Designing a minibinder for an archaeal thioredoxin family protein

A tryptophan in a loop, just ahead of a cysteine, is the landmark of this site on a thioredoxin family protein from a Thermoplasmata archaeon. The binder is a helical protein of 67 residues. Every structure and outcome here comes from computational prediction, and none has been tested in the laboratory.

Target sequence: MEKWGAEAFQGNRLDRPGDWGICFLADWCPFCRAYVRVFKKLDGAAPFPLAIADVTDLDSPLWDSFHIDVVPTLVAFRDGKAIWRKDGERMVGLTARDLDELRKALAR

Starting binder: MTEAQRKALLMAAAFQQGGPENRKLILEYFKKAAKKSPKWAEEIKENRELFKKLFGEEFVKELEAAQ

Folding the sequences together gives this model.
Amino acid sequence: MEKWGAEAFQGNRLDRPGDWGICFLADWCPFCRAYVRVFKKLDGAAPFPLAIADVTDLDSPLWDSFHIDVVPTLVAFRDGKAIWRKDGERMVGLTARDLDELRKALAR
Amino acid sequence: MTEAQRKALLMAAAFQQGGPENRKLILEYFKKAAKKSPKWAEEIKENRELFKKLFGEEFVKELEAAQ
């Protein structure tokens, strides 16, 4: 599973064609560290590739470009455009059900 | 929501669940932001009670002492 920084993006667009499931994660966030295991389980099982958008750097432009208020945050991209998004719940994070919703968003 | 409020809420879980290294990282972030921007310094001051609630009185005192 690839791990990307701001260089993979142009503003709020992913600089890649096709469908991508992307999770914004920071190494210092306990809920991100827990969720990475869940997110990796979808890798190879989904009909689209997955990647991590690394926002460990607090000065990363990704915080502003995507207006990230919480990590982890899960986004579905289609041909560079974010078409679905789920922000993690504060003090809880994300769940496996959120991955099911990601799959449904990209099946449309 | 102000940028100081946004970042405080973002960091709260990492502070509460993390160890002393996360405390240091978060404190240094806000110190640098306040030094670089009068707007940031003002927003932190205006939201002192939020910062105290999320990070504790000692954290806030250290942040104020650096300004």

Each step makes one or more substitutions in the reference, meaning the best binder so far, and compares the result with it. The starting binder is the first reference.

Step 1. Problem: What follows from A to S at position 14 in helix 1, together with Y to Q at position 29 in helix 2? Solution: Predicted binding is greatly improved, and this becomes the reference. Binder S14 stays against target W28, while the slimmer Q29 keeps tyrosine's contact with target L58 and adds W28 and T56. The pose shifts, bringing binder K7 onto target W63 and binder L10 onto target W28, though binder R6 loses its hydrogen bond to the target's I68 backbone. The new fit may explain the gain, but neither substitution can claim it alone.

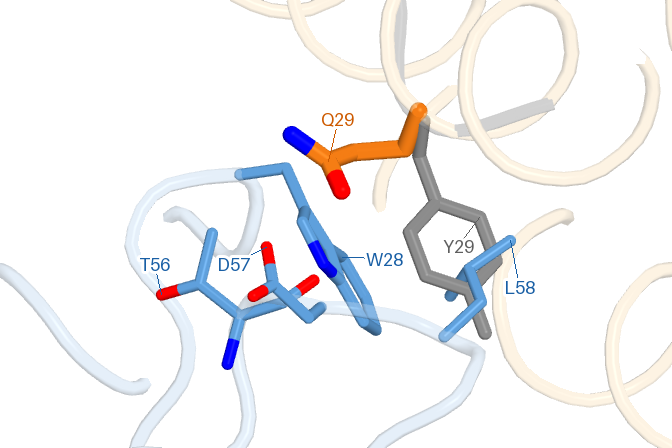
Y to Q at position 29, with the old binder overlaid on the new pose, shows the old side chain in gray, the new in orange and target W28, T56, D57 and L58 in blue. Only one of the repeated predictions is pictured each time, with dashes for its possible hydrogen bonds; the description keeps to bonds found in a majority of the models.

Step 2. Problem: How does L to F at position 10, in helix 1, fare? Solution: It ranks lower. Leucine touches target W28, W63 and D69; phenylalanine keeps W28 but trades the others for V70 and V71. The rigid ring probably fits less well between the tryptophans.

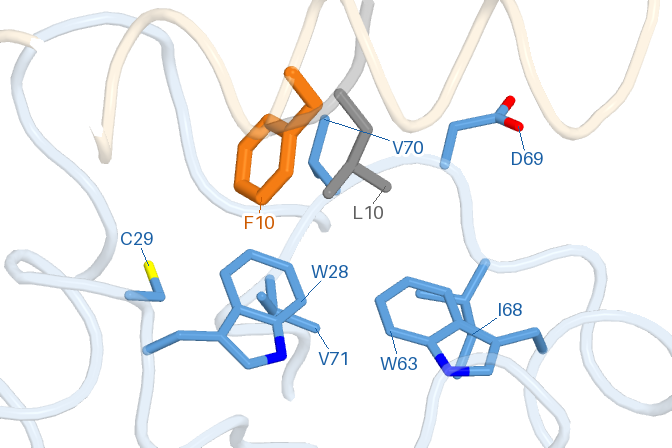
L to F at position 10, with target W28, W63, D69, V70 and V71.

Step 3. Problem: What comes of L to Y at position 25, in helix 2? Solution: Predicted binding is sharply reduced. Leucine rests against target W28, whereas the tyrosine variant cannot be placed reliably on the target. The larger, more polar side chain may not fit there.

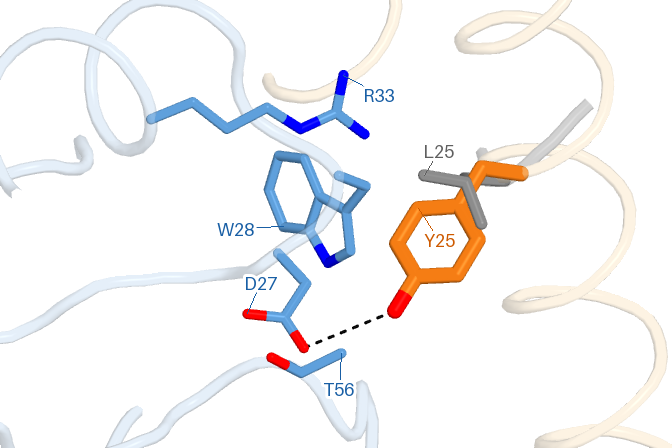
L to Y at position 25, with target D27, W28, R33 and T56.

Step 4. Problem: What does K to G at position 7, in helix 1, do? Solution: The design ranks far lower. Lysine lies against target W63, and with glycine the binder's placement becomes uncertain. Glycine removes a chain of carbons that can cover an aromatic ring and also tends to loosen helices; either could matter.

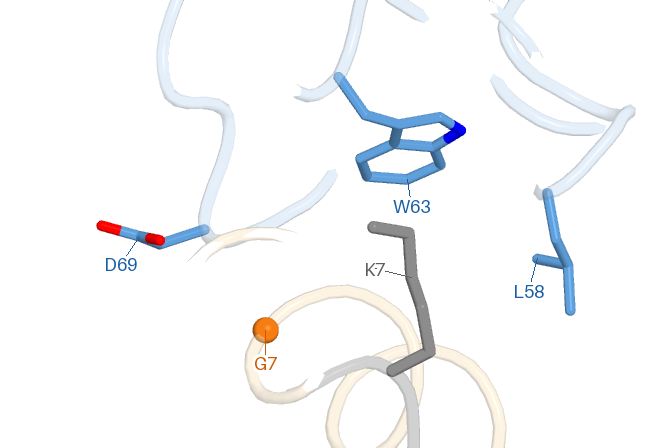
K to G at position 7, overlaid on the earlier pose, with target L58, W63 and D69.

Step 5. Problem: What happens with G to A at position 18, in a loop, plus Q to K at position 29? Solution: Predicted binding is much reduced. Binder G18 grazes target P30 and binder Q29 meets target W28, T56 and L58, but the variant has no dependable pose. Alanine might strain the turn, or lysine might suit glutamine's niche poorly; the pair cannot be separated.

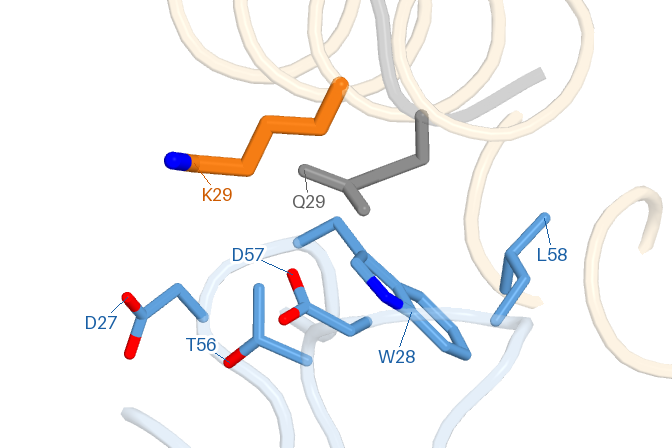
Q to K at position 29, overlaid on the earlier pose, with target W28, T56, D57 and L58.

Step 6. Problem: Where does M to V at position 11 in helix 1, with F to L at position 30 in helix 2, leave the design? Solution: It ranks lower. Binder V11 still touches target W28 and L58, and binder L30 still touches that leucine, though binder Q17 leaves target M91. Both new side chains are smaller and may fill the space less fully.

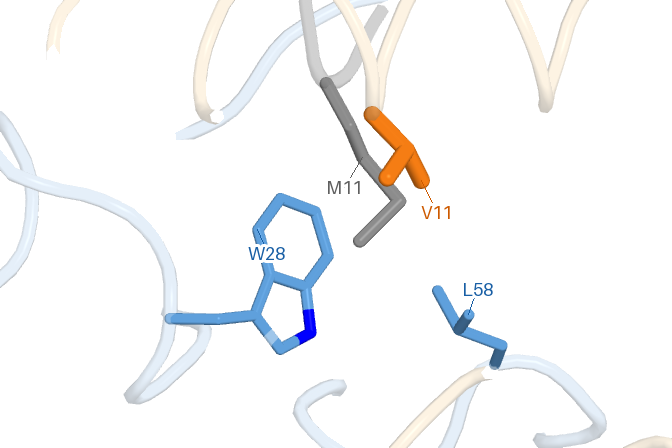
M to V at position 11, with target W28 and L58.

Step 7. Problem: What is the effect of L to W at position 25? Solution: Predicted binding is greatly reduced. Leucine's contact with target W28 gives way to an unreliable pose. Taken with the tyrosine variant, this suggests too little room for a large aromatic ring.

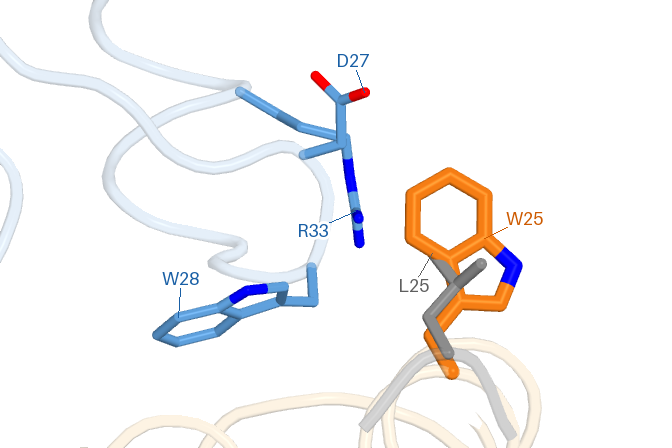
L to W at position 25, with target D27, W28 and R33.

Step 8. Problem: How does A to G at position 13, in helix 1, compare? Solution: Predicted binding is essentially unchanged, so alanine stays. Neither residue holds a lasting contact with the target, so the methyl group apparently contributes little.

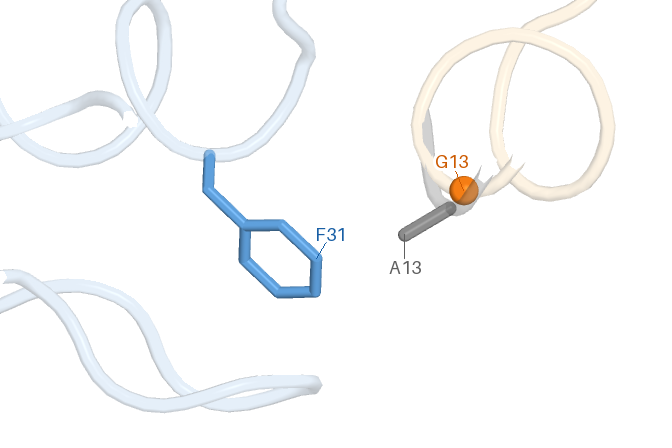
A to G at position 13, with target F31.

Step 9. Problem: What results from L to R at position 10 and N to V at position 22, in helix 2? Solution: The pair ranks far lower. Binder R10 keeps target W63 and forms a salt bridge with D64, but leaves W28 and D69. Binder V22 touches target P30 but cannot make asparagine's hydrogen bonds to target R33 and the W28 backbone. Either loss could outweigh the new charge pairing.

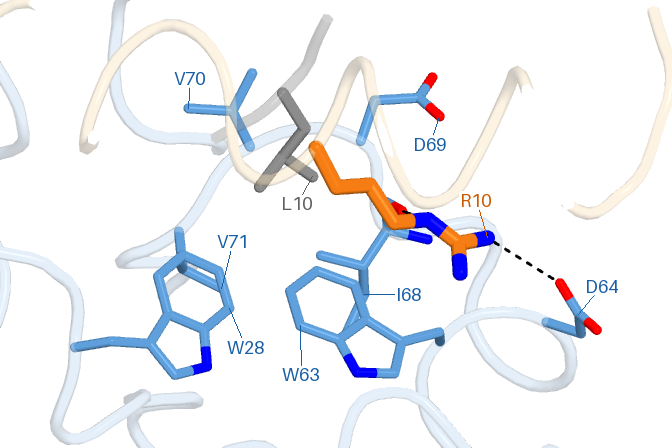
L to R at position 10, with target W28, W63, D64 and D69.

Step 10. Problem: What about N to H at position 22? Solution: Predicted binding is improved, and histidine joins the reference. It preserves the hydrogen bond to the target's W28 backbone and, in place of the one to R33, lays its ring against target P30 and R33. Combining a polar anchor with a broader surface probably explains the gain.

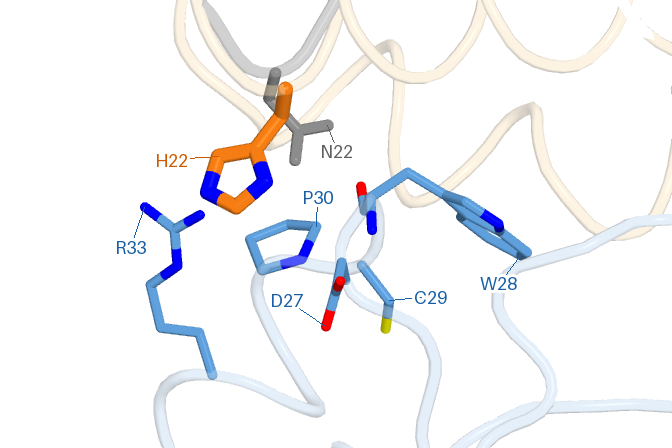
N to H at position 22, with target W28, P30 and R33.

Step 11. Problem: How do Q to K at position 16 and Q to H at position 17, at the end of helix 1, fare together? Solution: Predicted binding is about the same, and neither is kept. Position 16 gives up only a faint touch on target M91, while binder H17 meets target F31 and M91 as glutamine does. The interface changes little.

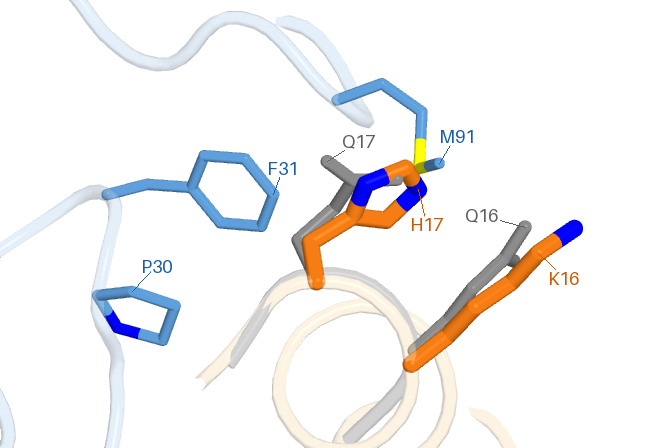
Q to K at position 16 and Q to H at position 17, with target P30, F31 and M91.

Step 12. Problem: What follows from G to Y at position 18? Solution: The variant ranks far lower. Glycine just brushes target P30, and with tyrosine no trustworthy pose emerges. The turn may need glycine's flexibility or small size, which would also fit step 5.

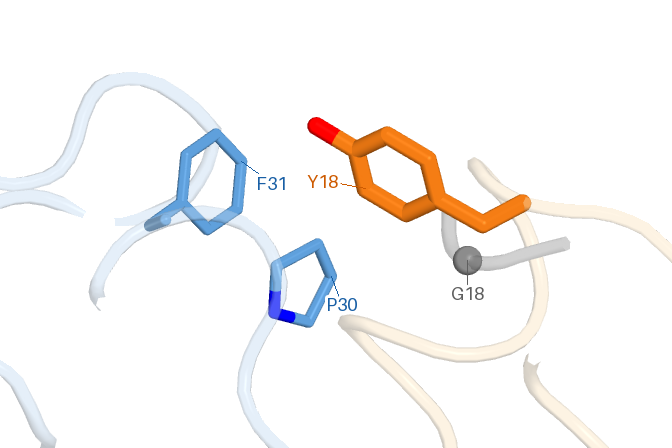
G to Y at position 18, with target P30 and F31.

Step 13. Problem: What comes of E to I at position 3, in helix 1, with L to G at position 10? Solution: Predicted binding is strongly reduced. Isoleucine removes a like charge near target D64 but makes no stable contact. Binder G10 loses target W28 and W63 and only skims D69, V70 and R90. The missing leucine is the likelier cause, though it is not isolated here.

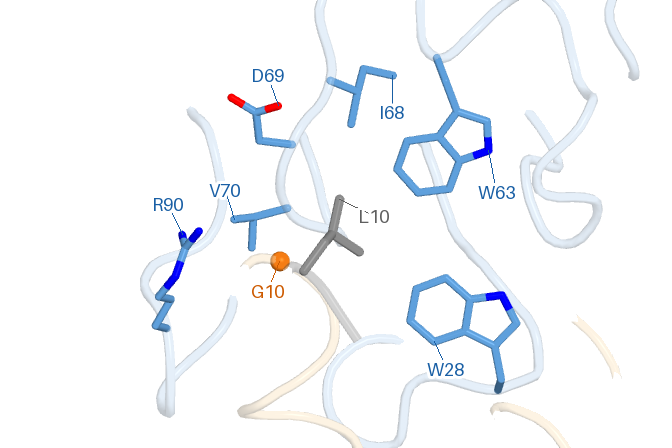
L to G at position 10, with target W28, W63, D69, V70 and R90.

Step 14. Problem: What does L to R at position 10 do alone? Solution: It ranks far lower. Arginine again touches target W63 and pairs with D64, abandoning W28, D69 and V70, while binder K7 comes off target W63. A salt bridge seems a poor exchange for leucine's hydrophobic fit.

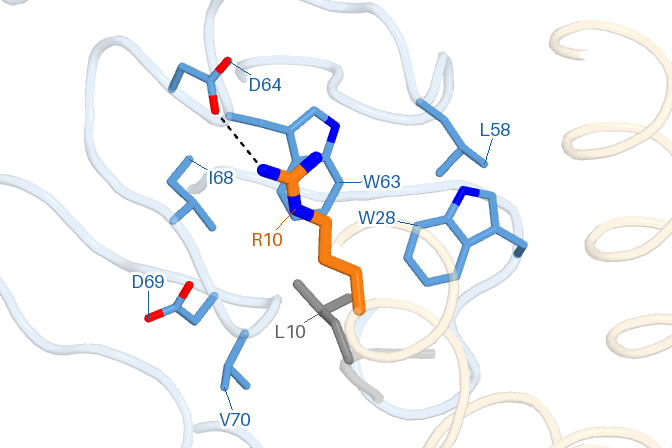
L to R at position 10, with target W28, W63, D64, D69 and V70.

Step 15. Problem: What happens in helix 2 with I to V at position 26 and K to D at position 32? Solution: Predicted binding is reduced by a wide margin. The shorter valine hardly reaches target W28, and aspartate forfeits lysine's salt bridge with target D57. Binder K36 also loses its pairing with target D59. Looser packing and negative charge near an acidic loop may both contribute.

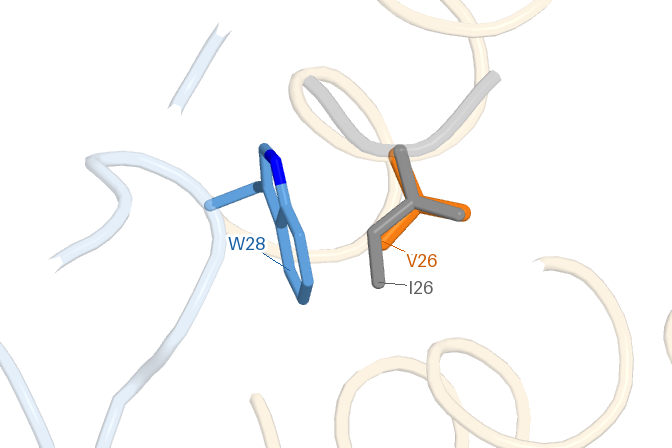
I to V at position 26, with target W28.

Step 16. Problem: How does A to D at position 13 compare? Solution: It ranks higher and becomes the reference. Alanine only grazes target F31, R90 and M91; aspartate settles against F31 and M91 and forms a salt bridge with R90. The gain likely comes from giving an underused position both reach and a complementary charge.

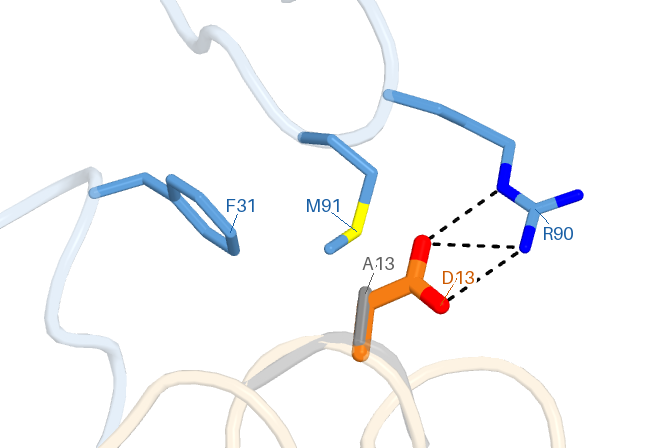
A to D at position 13, with target F31, R90 and M91.

Step 17. Problem: What is the effect of K to R at position 7? Solution: Predicted binding is reduced. Arginine keeps the positive charge and, like lysine, touches target L58 and W63. The contacts do not explain the drop.

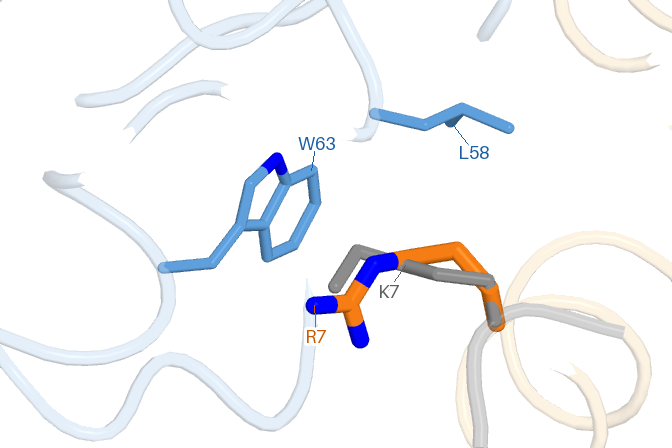
K to R at position 7, with target L58 and W63.

Step 18. Problem: How does F to L at position 30 fare by itself? Solution: The design ranks lower. Both residues touch target L58, but in the variant binder K7 trades side-chain contact with L58 for a backbone hydrogen bond, and binder K32 loses its salt bridge with target D57. Phenylalanine's bulk may steady this edge, consistent with step 6.

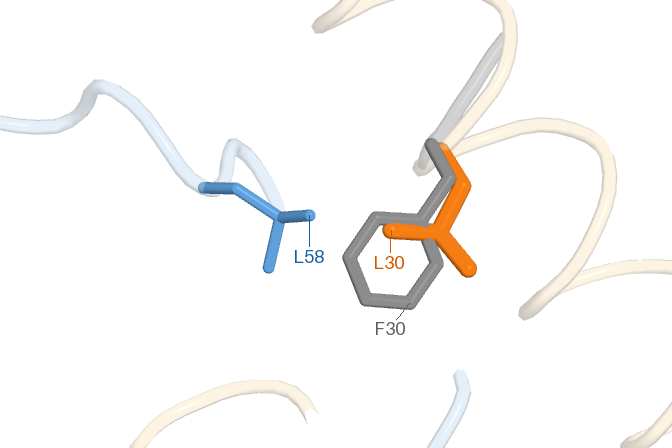
F to L at position 30, with target L58.

Step 19. Problem: What results from D to A at position 13 with H to T at position 22? Solution: Predicted binding is greatly reduced. Alanine keeps target F31 but loses M91 and the R90 salt bridge. Threonine hydrogen-bonds to target R33 but gives up P30 and the W28 backbone, and binder E21 loses its salt bridge with target R33. Both substitutions remove residues that helped earlier, so both probably contribute.

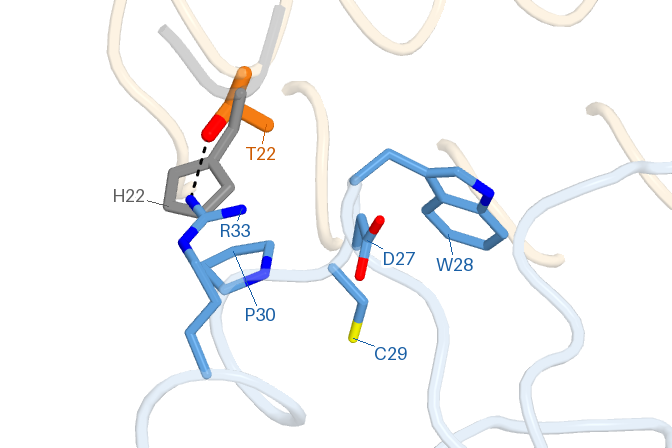
H to T at position 22, with target W28, P30 and R33.

The best design overall comes from step 16. It carries A to D at position 13, A to S at position 14, N to H at position 22 and Y to Q at position 29. It ranks far higher than the start, and its interface is predicted with confidence.

Final binder: MTEAQRKALLMADSFQQGGPEHRKLILEQFKKAAKKSPKWAEEIKENRELFKKLFGEEFVKELEAAQ

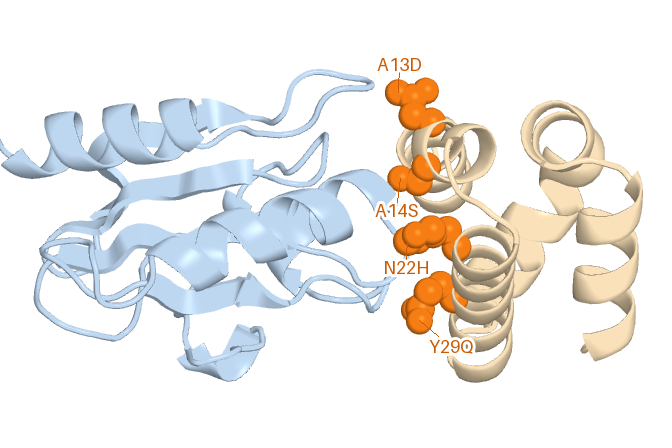
The final complex shows the target in pale blue, the binder in pale orange and side chains that differ from the start as orange spheres.

The predictions favor a binder that surrounds target W28 closely, here with L10, M11, S14, L25, I26 and Q29. Leucine suits position 10, where it also reaches target W63, and position 25. Beside target L58, lysine is preferred at position 7 and phenylalanine at position 30. Support for M11, S14, I26 and Q29 comes only from paired substitutions.

Around this core, the predictions favor histidine at position 22, bonded to the target's W28 backbone and resting against P30 and R33, and aspartate at position 13, paired with target R90. Binder K32 and K36 complement target D57 and D59, though neither is tested alone.

The changes to avoid, by these predictions, are large aromatics at positions 10, 18 and 25, glycine or arginine at position 7, leucine at position 30, and any salt bridge that costs position 10 its contact with target W28.